# Shaping a minibinder for a Campylobacter acetyltransferase

The binder covered a patch of helix, strands and connecting loops on UDP-4-amino-4,6-dideoxy-beta-L-AltNAc O-acetyltransferase from Campylobacter. This surface mixed leucines, a proline and small residues with charged lysines and glutamates.

Target sequence: MCELINFTQLSPDEAEMILAWRNDKRVAKFMKTKFISRESHFKFLQNLKDGGDKRYFLVKDGGYVGVIDFTNITDESCEFGLYANPELKGVGKILMSAVLKYAFEILGVEELRACAYKGNAAALGLYEKFKLLPCGEDEEFLYLKITQNSYNTAKGNS

Starting binder: SEEEEEEEFEEVEEKLMELLRKKGGKSAKGNVRYFSFEENDEDYERDKALFLKYVRLLRKRQRRQ

Backbone model:
Amino acid sequence: MCELINFTQLSPDEAEMILAWRNDKRVAKFMKTKFISRESHFKFLQNLKDGGDKRYFLVKDGGYVGVIDFTNITDESCEFGLYANPELKGVGKILMSAVLKYAFEILGVEELRACAYKGNAAALGLYEKFKLLPCGEDEEFLYLKITQNSYNTAKGNS
Amino acid sequence: SEEEEEEEFEEVEEKLMELLRKKGGKSAKGNVRYFSFEENDEDYERDKALFLKYVRLLRKRQRRQ
Repeated sequence: MCELINFTQLSPDEAEMILAWRNDKRVAKFMKTKFISRESHFKFLQNLKDGGDKRYFLVKDGGYVGVIDFTNITDESCEFGLYANPELKGVGKILMSAVLKYAFEILGVEELRACAYKGNAAALGLYEKFKLLPCGEDEEFLYLKITQNSYNTAKGNS
Repeated sequence: SEEEEEEEFEEVEEKLMELLRKKGGKSAKGNVRYFSFEENDEDYERDKALFLKYVRLLRKRQRRQ
């Protein structure tokens, strides 16, 4: 089982590491904002301590695997994001499994949503593997979702 | 051939986007259309297969670059 380290509880070294990951070109190229200043990063971390509808976690499974996040959290639904430690390969499954478990078993939402650039084959492939289905699109993005029922069915078949 | 593969990708992409435009509800938020794939929908397996095909072709296309 992986460990989720809340962004409100990061060590200083962990906070610096996450900023470096987020600004690495292998990660940033698939993000809307291509660069996050150190000042903005630490202000964001401080703001998370005030609570709200956002939760961000550093994922540890032996080593530091990546980041998962949940936004626009309500009783019924939320959005998620994830990105891997850019030095690692093949860890998307670990991150996606953690997302699904947290959203459906801890938050207890009925619906979990994602957004990805249409050209992000790695993310779209990962999402398809975990049974997310497209539910919308615009000029740049594909929007996807998975329901509690689909999660329960897939979990029963594993 | 690579030309036939590119044409296939473009056809599948257009089919998927057309499907999403037709099935999506109107949204007041930035013209994003949303709809629900329901497990009991007659089209569920077809729509799932179309998305899988799109993903596979997209990965293949990326490798050619």

The 65-residue binder lay with its first helix against target Pro134 to Glu137, a loop beside target Cys135 and Lys145, and its second helix along target Ala121, Leu124 and Glu128. Residues numbered above 65 always belong to the target. Every structure, and every gain, loss or tie in binding, was computed rather than measured. Each mutant was built on and compared with the incumbent, the best design up to that point.

## 1. Phe37Tyr

Phe37Tyr was predicted to bind more tightly and became the incumbent. In the binder's loop, phenylalanine had rested against target Leu133 and Pro134, whereas the more polar tyrosine only grazed Leu133. This thinner contact did not explain the gain.

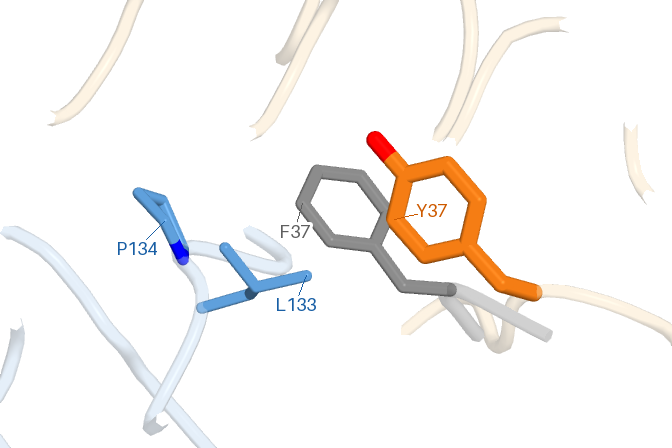
Phe37Tyr, with the old side chain in gray, the new one in orange, and target Leu133 and Pro134 in blue. In every panel, a dashed line is a polar contact in that particular model; some don't hold up in repeat predictions, and the text doesn't count them.

## 2. Val32Gly, Arg59Lys, Gln62Glu

Computed binding went up with Val32Gly, Arg59Lys and Gln62Glu, and all three were kept. Glycine gave up valine's packing against target Gly136, Asp138 and Tyr143. In the second helix, position 59 stayed peripheral and position 62 lost its hydrogen bond to the Gly119 backbone. Binder Tyr34, however, gained packing against Leu144 and a backbone hydrogen bond to Lys145. The loop may have seated better, though no single change could be credited.

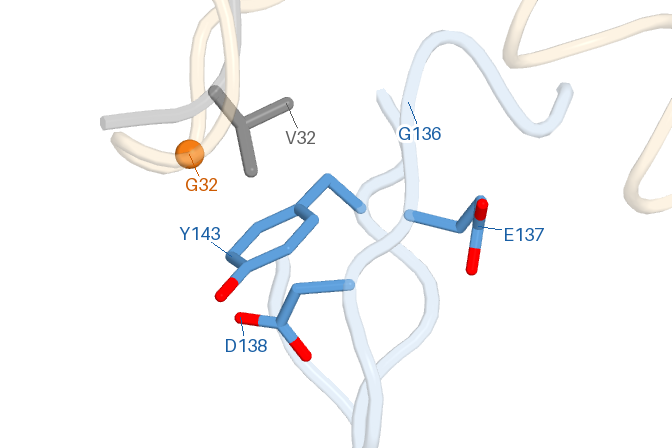
Val32Gly beside target Gly136, Glu137, Asp138 and Tyr143.

## 3. Leu52Val

Leu52Val left computed binding about level and was not kept. Both side chains reached from the second helix to target Glu128, suggesting that leucine's extra length added little.

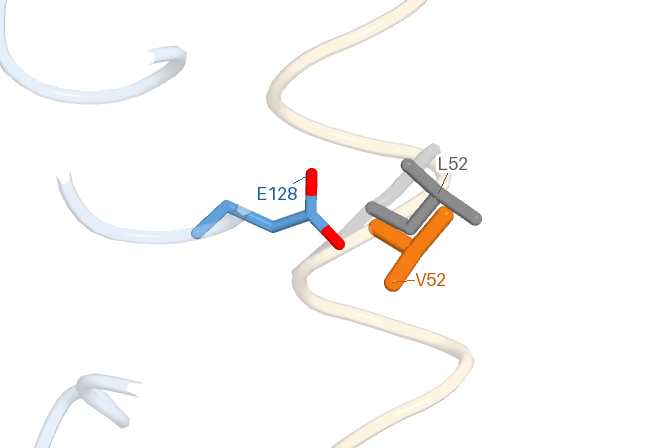
Leu52Val next to target Glu128.

## 4. Leu20Gln, Arg21Asp, Tyr54Ile

The mutant with Leu20Gln, Arg21Asp and Tyr54Ile was predicted to bind far more weakly and was dropped. It could not be placed reliably on the target. In the incumbent, Leu20 covered Pro134 to Glu137, Arg21 formed a salt bridge with Glu137, and Tyr54 hydrogen-bonded to the Lys118 backbone. Added polarity at 20, an acid facing an acid at 21 and a missing hydroxyl at 54 were all plausible costs.

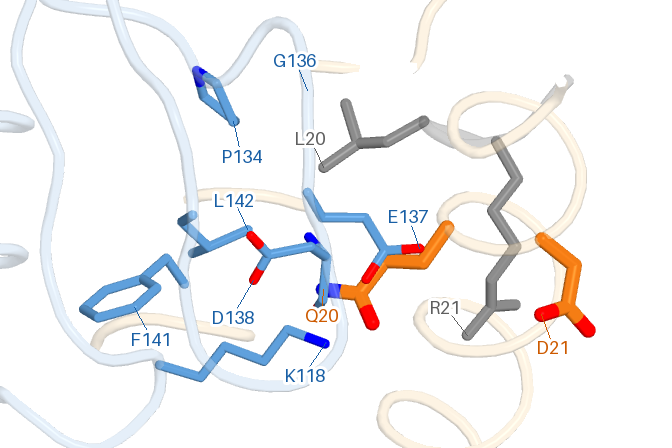
Leu20Gln and Arg21Asp laid onto the earlier pose, near target Lys118, Pro134, Glu137 and Leu142.

## 5. Arg33Ser, Leu58Phe, Glu62Lys

Together, Arg33Ser, Leu58Phe and Glu62Lys were expected to reduce affinity greatly, so the incumbent stood. No dependable pose emerged. Binder Arg33 and Glu62 had made only glancing contacts, while Leu58 had nestled against target Gly119 and Ala121. Such small residues let a helix approach closely, so a rigid ring may have crowded the fit.

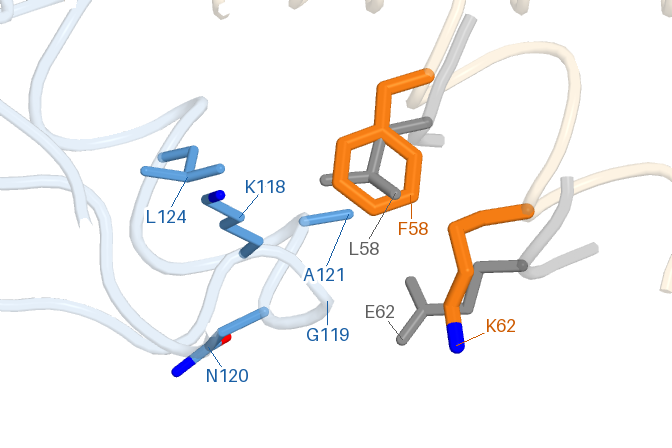
Leu58Phe and Glu62Lys with target Lys118 to Ala121 and Leu124.

## 6. Met17Lys, Gly32Met, Tyr34Asp

With Met17Lys, Gly32Met and Tyr34Asp, computed binding went down steeply, and none was kept. Met17 in the first helix had lain against target Lys118, Glu137 and Leu142; lysine instead put a like charge near Lys118. Asp34 lost tyrosine's broad contact with the target strands, and Met32 found no lasting partner. The binder shifted, bringing its Leu16 onto the target but breaking the Arg21 salt bridge and the hydrogen bonds from Phe35 and Ser36.

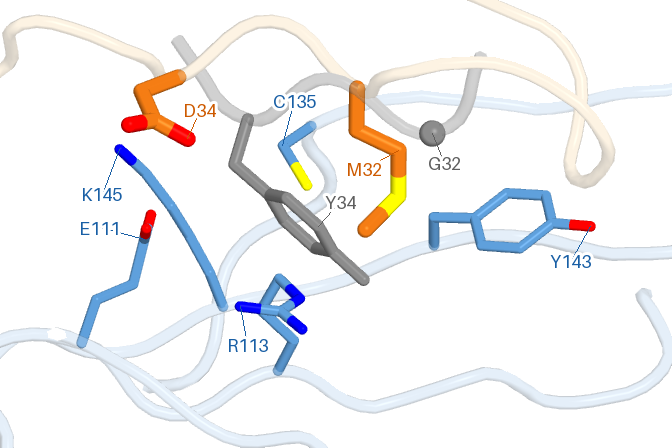
Tyr34Asp and Gly32Met near target Arg113, Cys135, Tyr143 and Lys145, with the old binder laid onto the new pose.

## 7. Tyr34Glu, Phe35Val, Ser36Asp, Val55Tyr

Far weaker binding was predicted for Tyr34Glu, Phe35Val, Ser36Asp and Val55Tyr, which were discarded. The mutant's placement was uncertain. Previously, loop residues 34 to 36 had all hydrogen-bonded to target Lys145, Phe35 had paired backbones with Cys135, and Val55 had leaned on Leu124. Any attraction between the new acids and Lys145 apparently failed to offset the lost rings or the added bulk at 55.

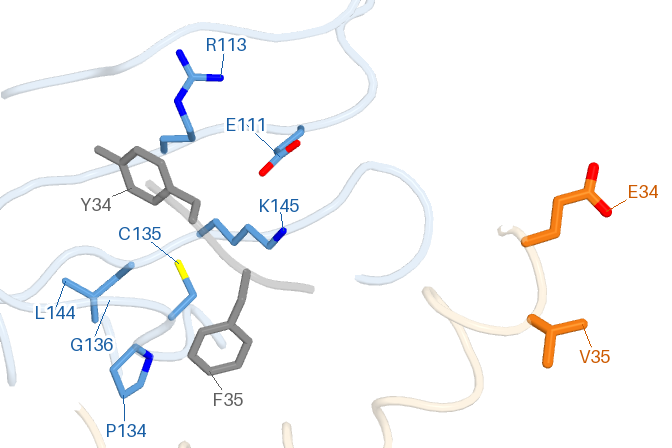
Tyr34Glu and Phe35Val laid onto the earlier pose, near target Arg113, Cys135, Leu144 and Lys145.

## 8. Leu20Tyr, Arg33Asn, Phe51Arg, Leu52Tyr

Leu20Tyr, Arg33Asn, Phe51Arg and Leu52Tyr sent computed binding sharply down and were set aside. No trustworthy complex was obtained. Phe51 in the second helix had sat among target Leu124, Glu128, Pro134 and Leu144, a largely nonpolar site where burying arginine would probably be costly. The ring at binder position 20 may also have fitted poorly.

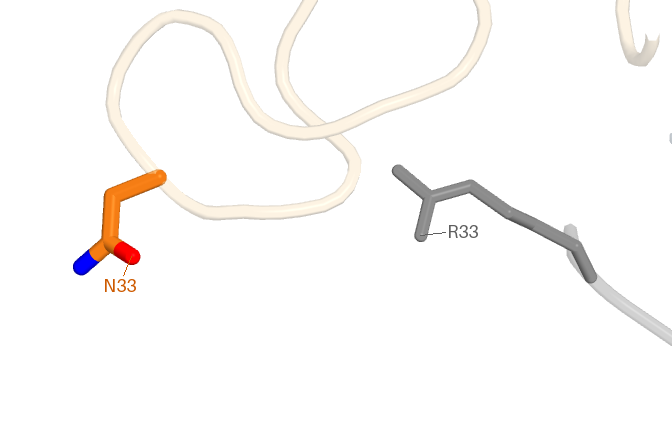
Arg33Asn laid onto the earlier pose, with no target residue close enough to draw.

## 9. Lys15Glu

Lys15Glu made no appreciable difference to predicted affinity, and the incumbent stayed. Neither side chain at this first-helix position engaged the target steadily, which probably made the charge reversal harmless.

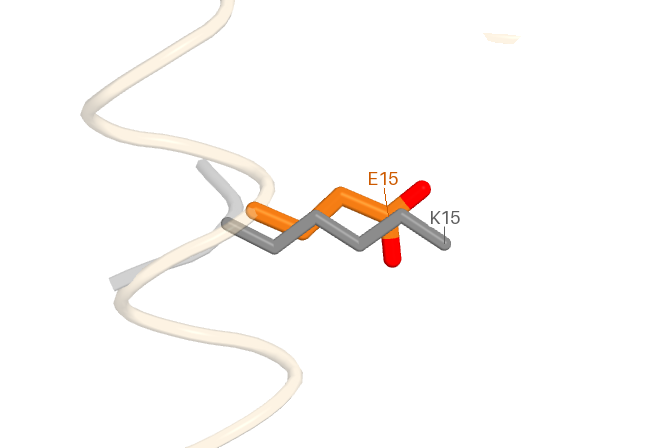
Lys15Glu, too far from the target for any of its residues to appear.

## 10. Leu20Phe

Leu20Phe alone was predicted to bind far more weakly and was rejected. The ring retained leucine's contacts with target Pro134 to Glu137 and also reached Leu142, but binder Met17 lost Leu142, Arg21 lost its salt bridge and Tyr34 left Arg113. New loop contacts, including a backbone hydrogen bond between Arg33 and Glu137, did not compensate. The larger side chain seemed to gain contact at its neighbours' expense.

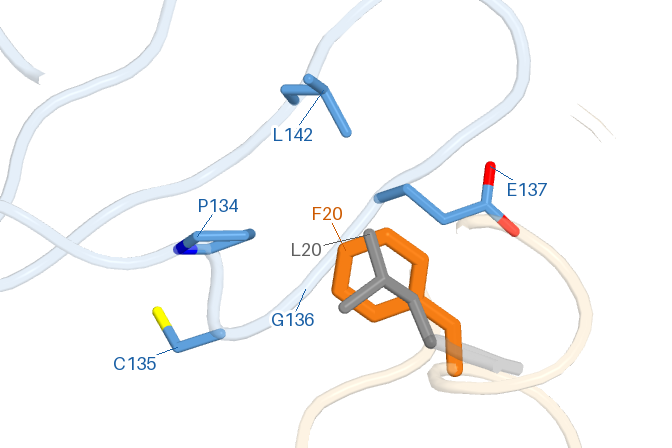
Leu20Phe against target Pro134 to Glu137 and Leu142.

## 11. Glu62Tyr

Glu62Tyr was expected to reduce affinity, so glutamate remained. Tyrosine pressed against target Ala121, which glutamate had only brushed, but binder Tyr34 lost contact with Leu144. A gain at the helix end may have been outweighed by poorer seating of the loop.

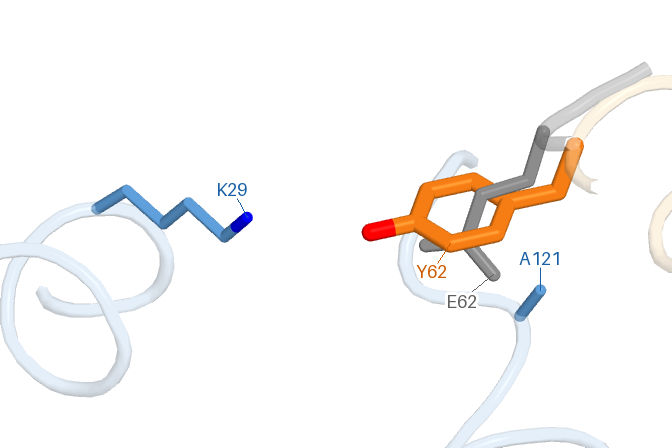
Glu62Tyr with target Lys29 and Ala121.

## 12. Tyr34Leu, Tyr44Glu, Val55Ala

Computed binding fell a long way with Tyr34Leu, Tyr44Glu and Val55Ala, and the incumbent held. Leu34 retained only target Cys135, Glu44 scarcely reached Leu133, and Ala55 met Glu128 instead of Leu124. The binder shifted, and its Phe35 and Ser36 lost their hydrogen bonds. Each change removed nonpolar surface, which probably loosened the fit.

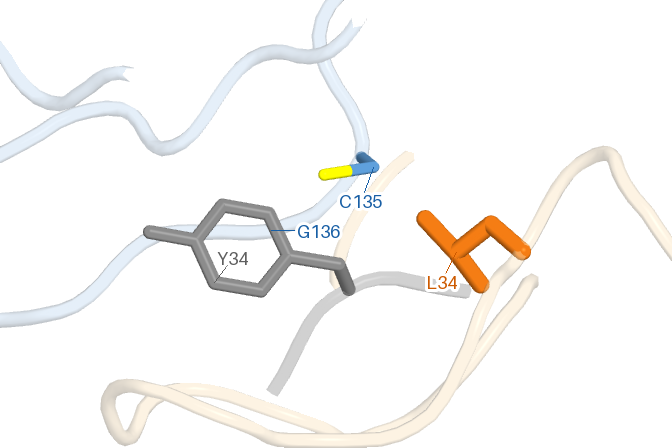
Tyr34Leu near target Cys135 and Gly136, with the old binder laid onto the new pose.

## 13. Glu11Arg, Glu13Lys, Asp47Leu, Leu52Ala

Glu11Arg, Glu13Lys, Asp47Leu and Leu52Ala were jointly expected to enhance affinity, and all were carried forward. Arg11 stayed clear of the target, while Lys13, Leu47 and Ala52 only skimmed Lys118, Pro134 and Glu128, respectively. Binder Tyr34 even lost packing against Arg113, Tyr143 and Leu144, so contacts did not account for the gain. Removing acidic side chains may have improved the charge balance or the helices' stability.

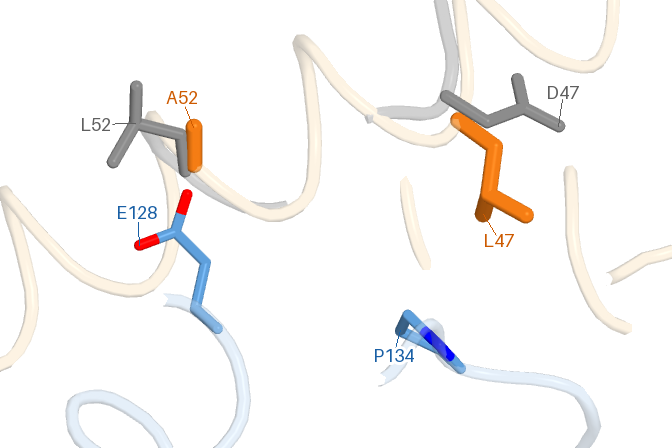
Leu52Ala and Asp47Leu beside target Glu128 and Pro134.

## 14. Lys59Arg

Predicted affinity was essentially unchanged by Lys59Arg, so lysine stayed. Restoring arginine added a faint contact with target Leu126 to those with Ala121 and Gly125. Either basic residue seemed adequate at this edge.

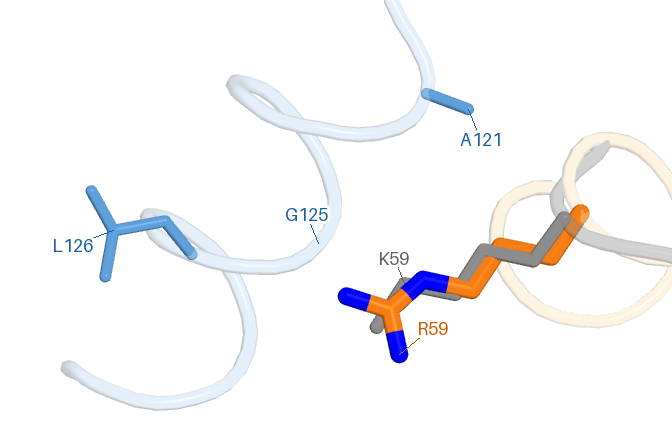
Lys59Arg near target Ala121, Gly125 and Leu126.

## 15. Gly32Pro, Phe35Tyr, Tyr37Phe, Ala52Arg

The mutant with Gly32Pro, Phe35Tyr, Tyr37Phe and Ala52Arg was predicted to bind about as tightly as the incumbent, which stood. Position 35 exchanged packing against target Leu133 and Lys145 for contact with Cys135 and a backbone hydrogen bond to Lys145. Arg52 lay against Glu128, Tyr34 regained Arg113 and Ser36 bonded to Lys145 again, while positions 32 and 37 remained disengaged. The added contacts brought no evident benefit.

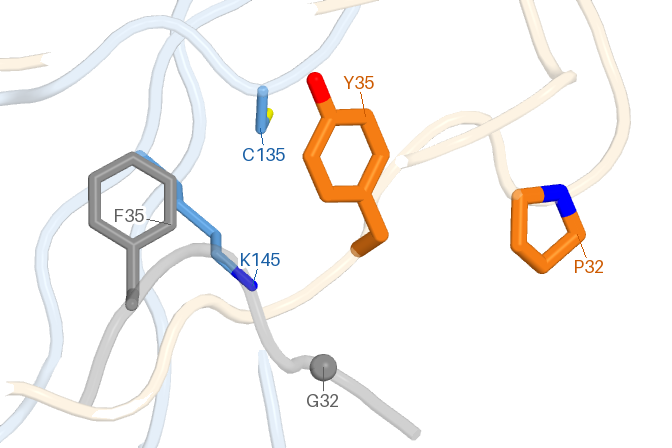
Phe35Tyr and Gly32Pro with target Cys135 and Lys145, the old binder laid onto the new pose.

## 16. Gly32Ser, Glu39Ser, Arg61Lys

Computed binding held steady with Gly32Ser, Glu39Ser and Arg61Lys, which were not adopted. None of these positions touched the target consistently, before or after. Binder Tyr34 recovered Arg113, Tyr143 and Leu144, suggesting that those particular contacts were not decisive.

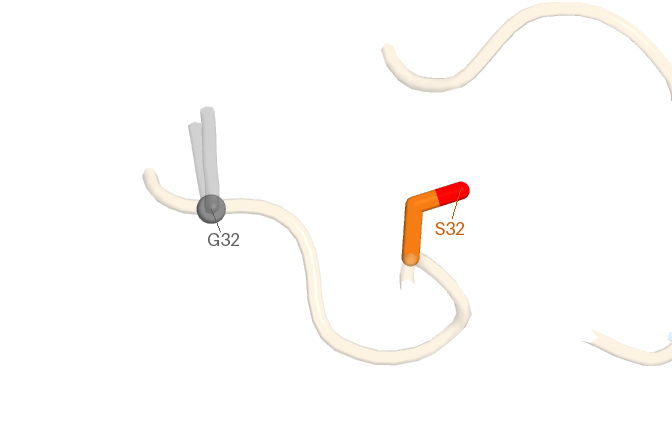
Gly32Ser, with the old binder laid onto the new pose and no target residue near enough to draw.

## What the target wants from a binder

Mutant 13 was the best design, predicted to bind far more tightly than the start, with a confidently modelled interface. It carried Glu11Arg, Glu13Lys, Val32Gly, Phe37Tyr, Asp47Leu, Leu52Ala, Arg59Lys and Gln62Glu.

Final binder: SEEEEEEEFERVKEKLMELLRKKGGKSAKGNGRYFSYEENDEDYERLKALFAKYVRLLKKRERRQ

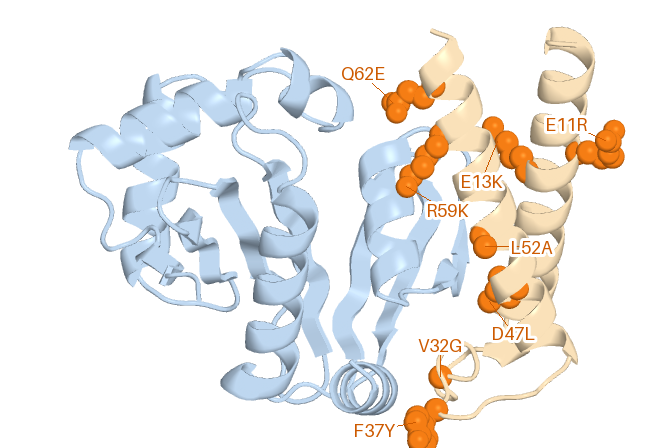
The final complex, with the target pale blue, the binder pale orange and side chains that differ from the start as orange spheres.

The predictions favored preserving the central contacts and varying their surroundings. In the binder's first helix, that meant flexible, nonpolar Met17, leucine at 20 over target Pro134, and Arg21 paired with Glu137. In the loop, it meant aromatic residues at 34 and 35 near Cys135 and Lys145. In the second helix, it meant Tyr44 and Lys48 against Leu133, Phe51 in its largely nonpolar site, Tyr54 bonding to the Lys118 backbone, and aliphatic Val55 and Leu58. Most of these preferences were inferred from contacts and grouped changes. Positions 15, 32, 52 and 59 tolerated substitution.

Single changes argued directly against phenylalanine at 20 and tyrosine at 62. Less directly, the predictions favored keeping positive charge out of 17 and 51, acids out of 21, 34 and 44, and bulky rings out of 55 and 58.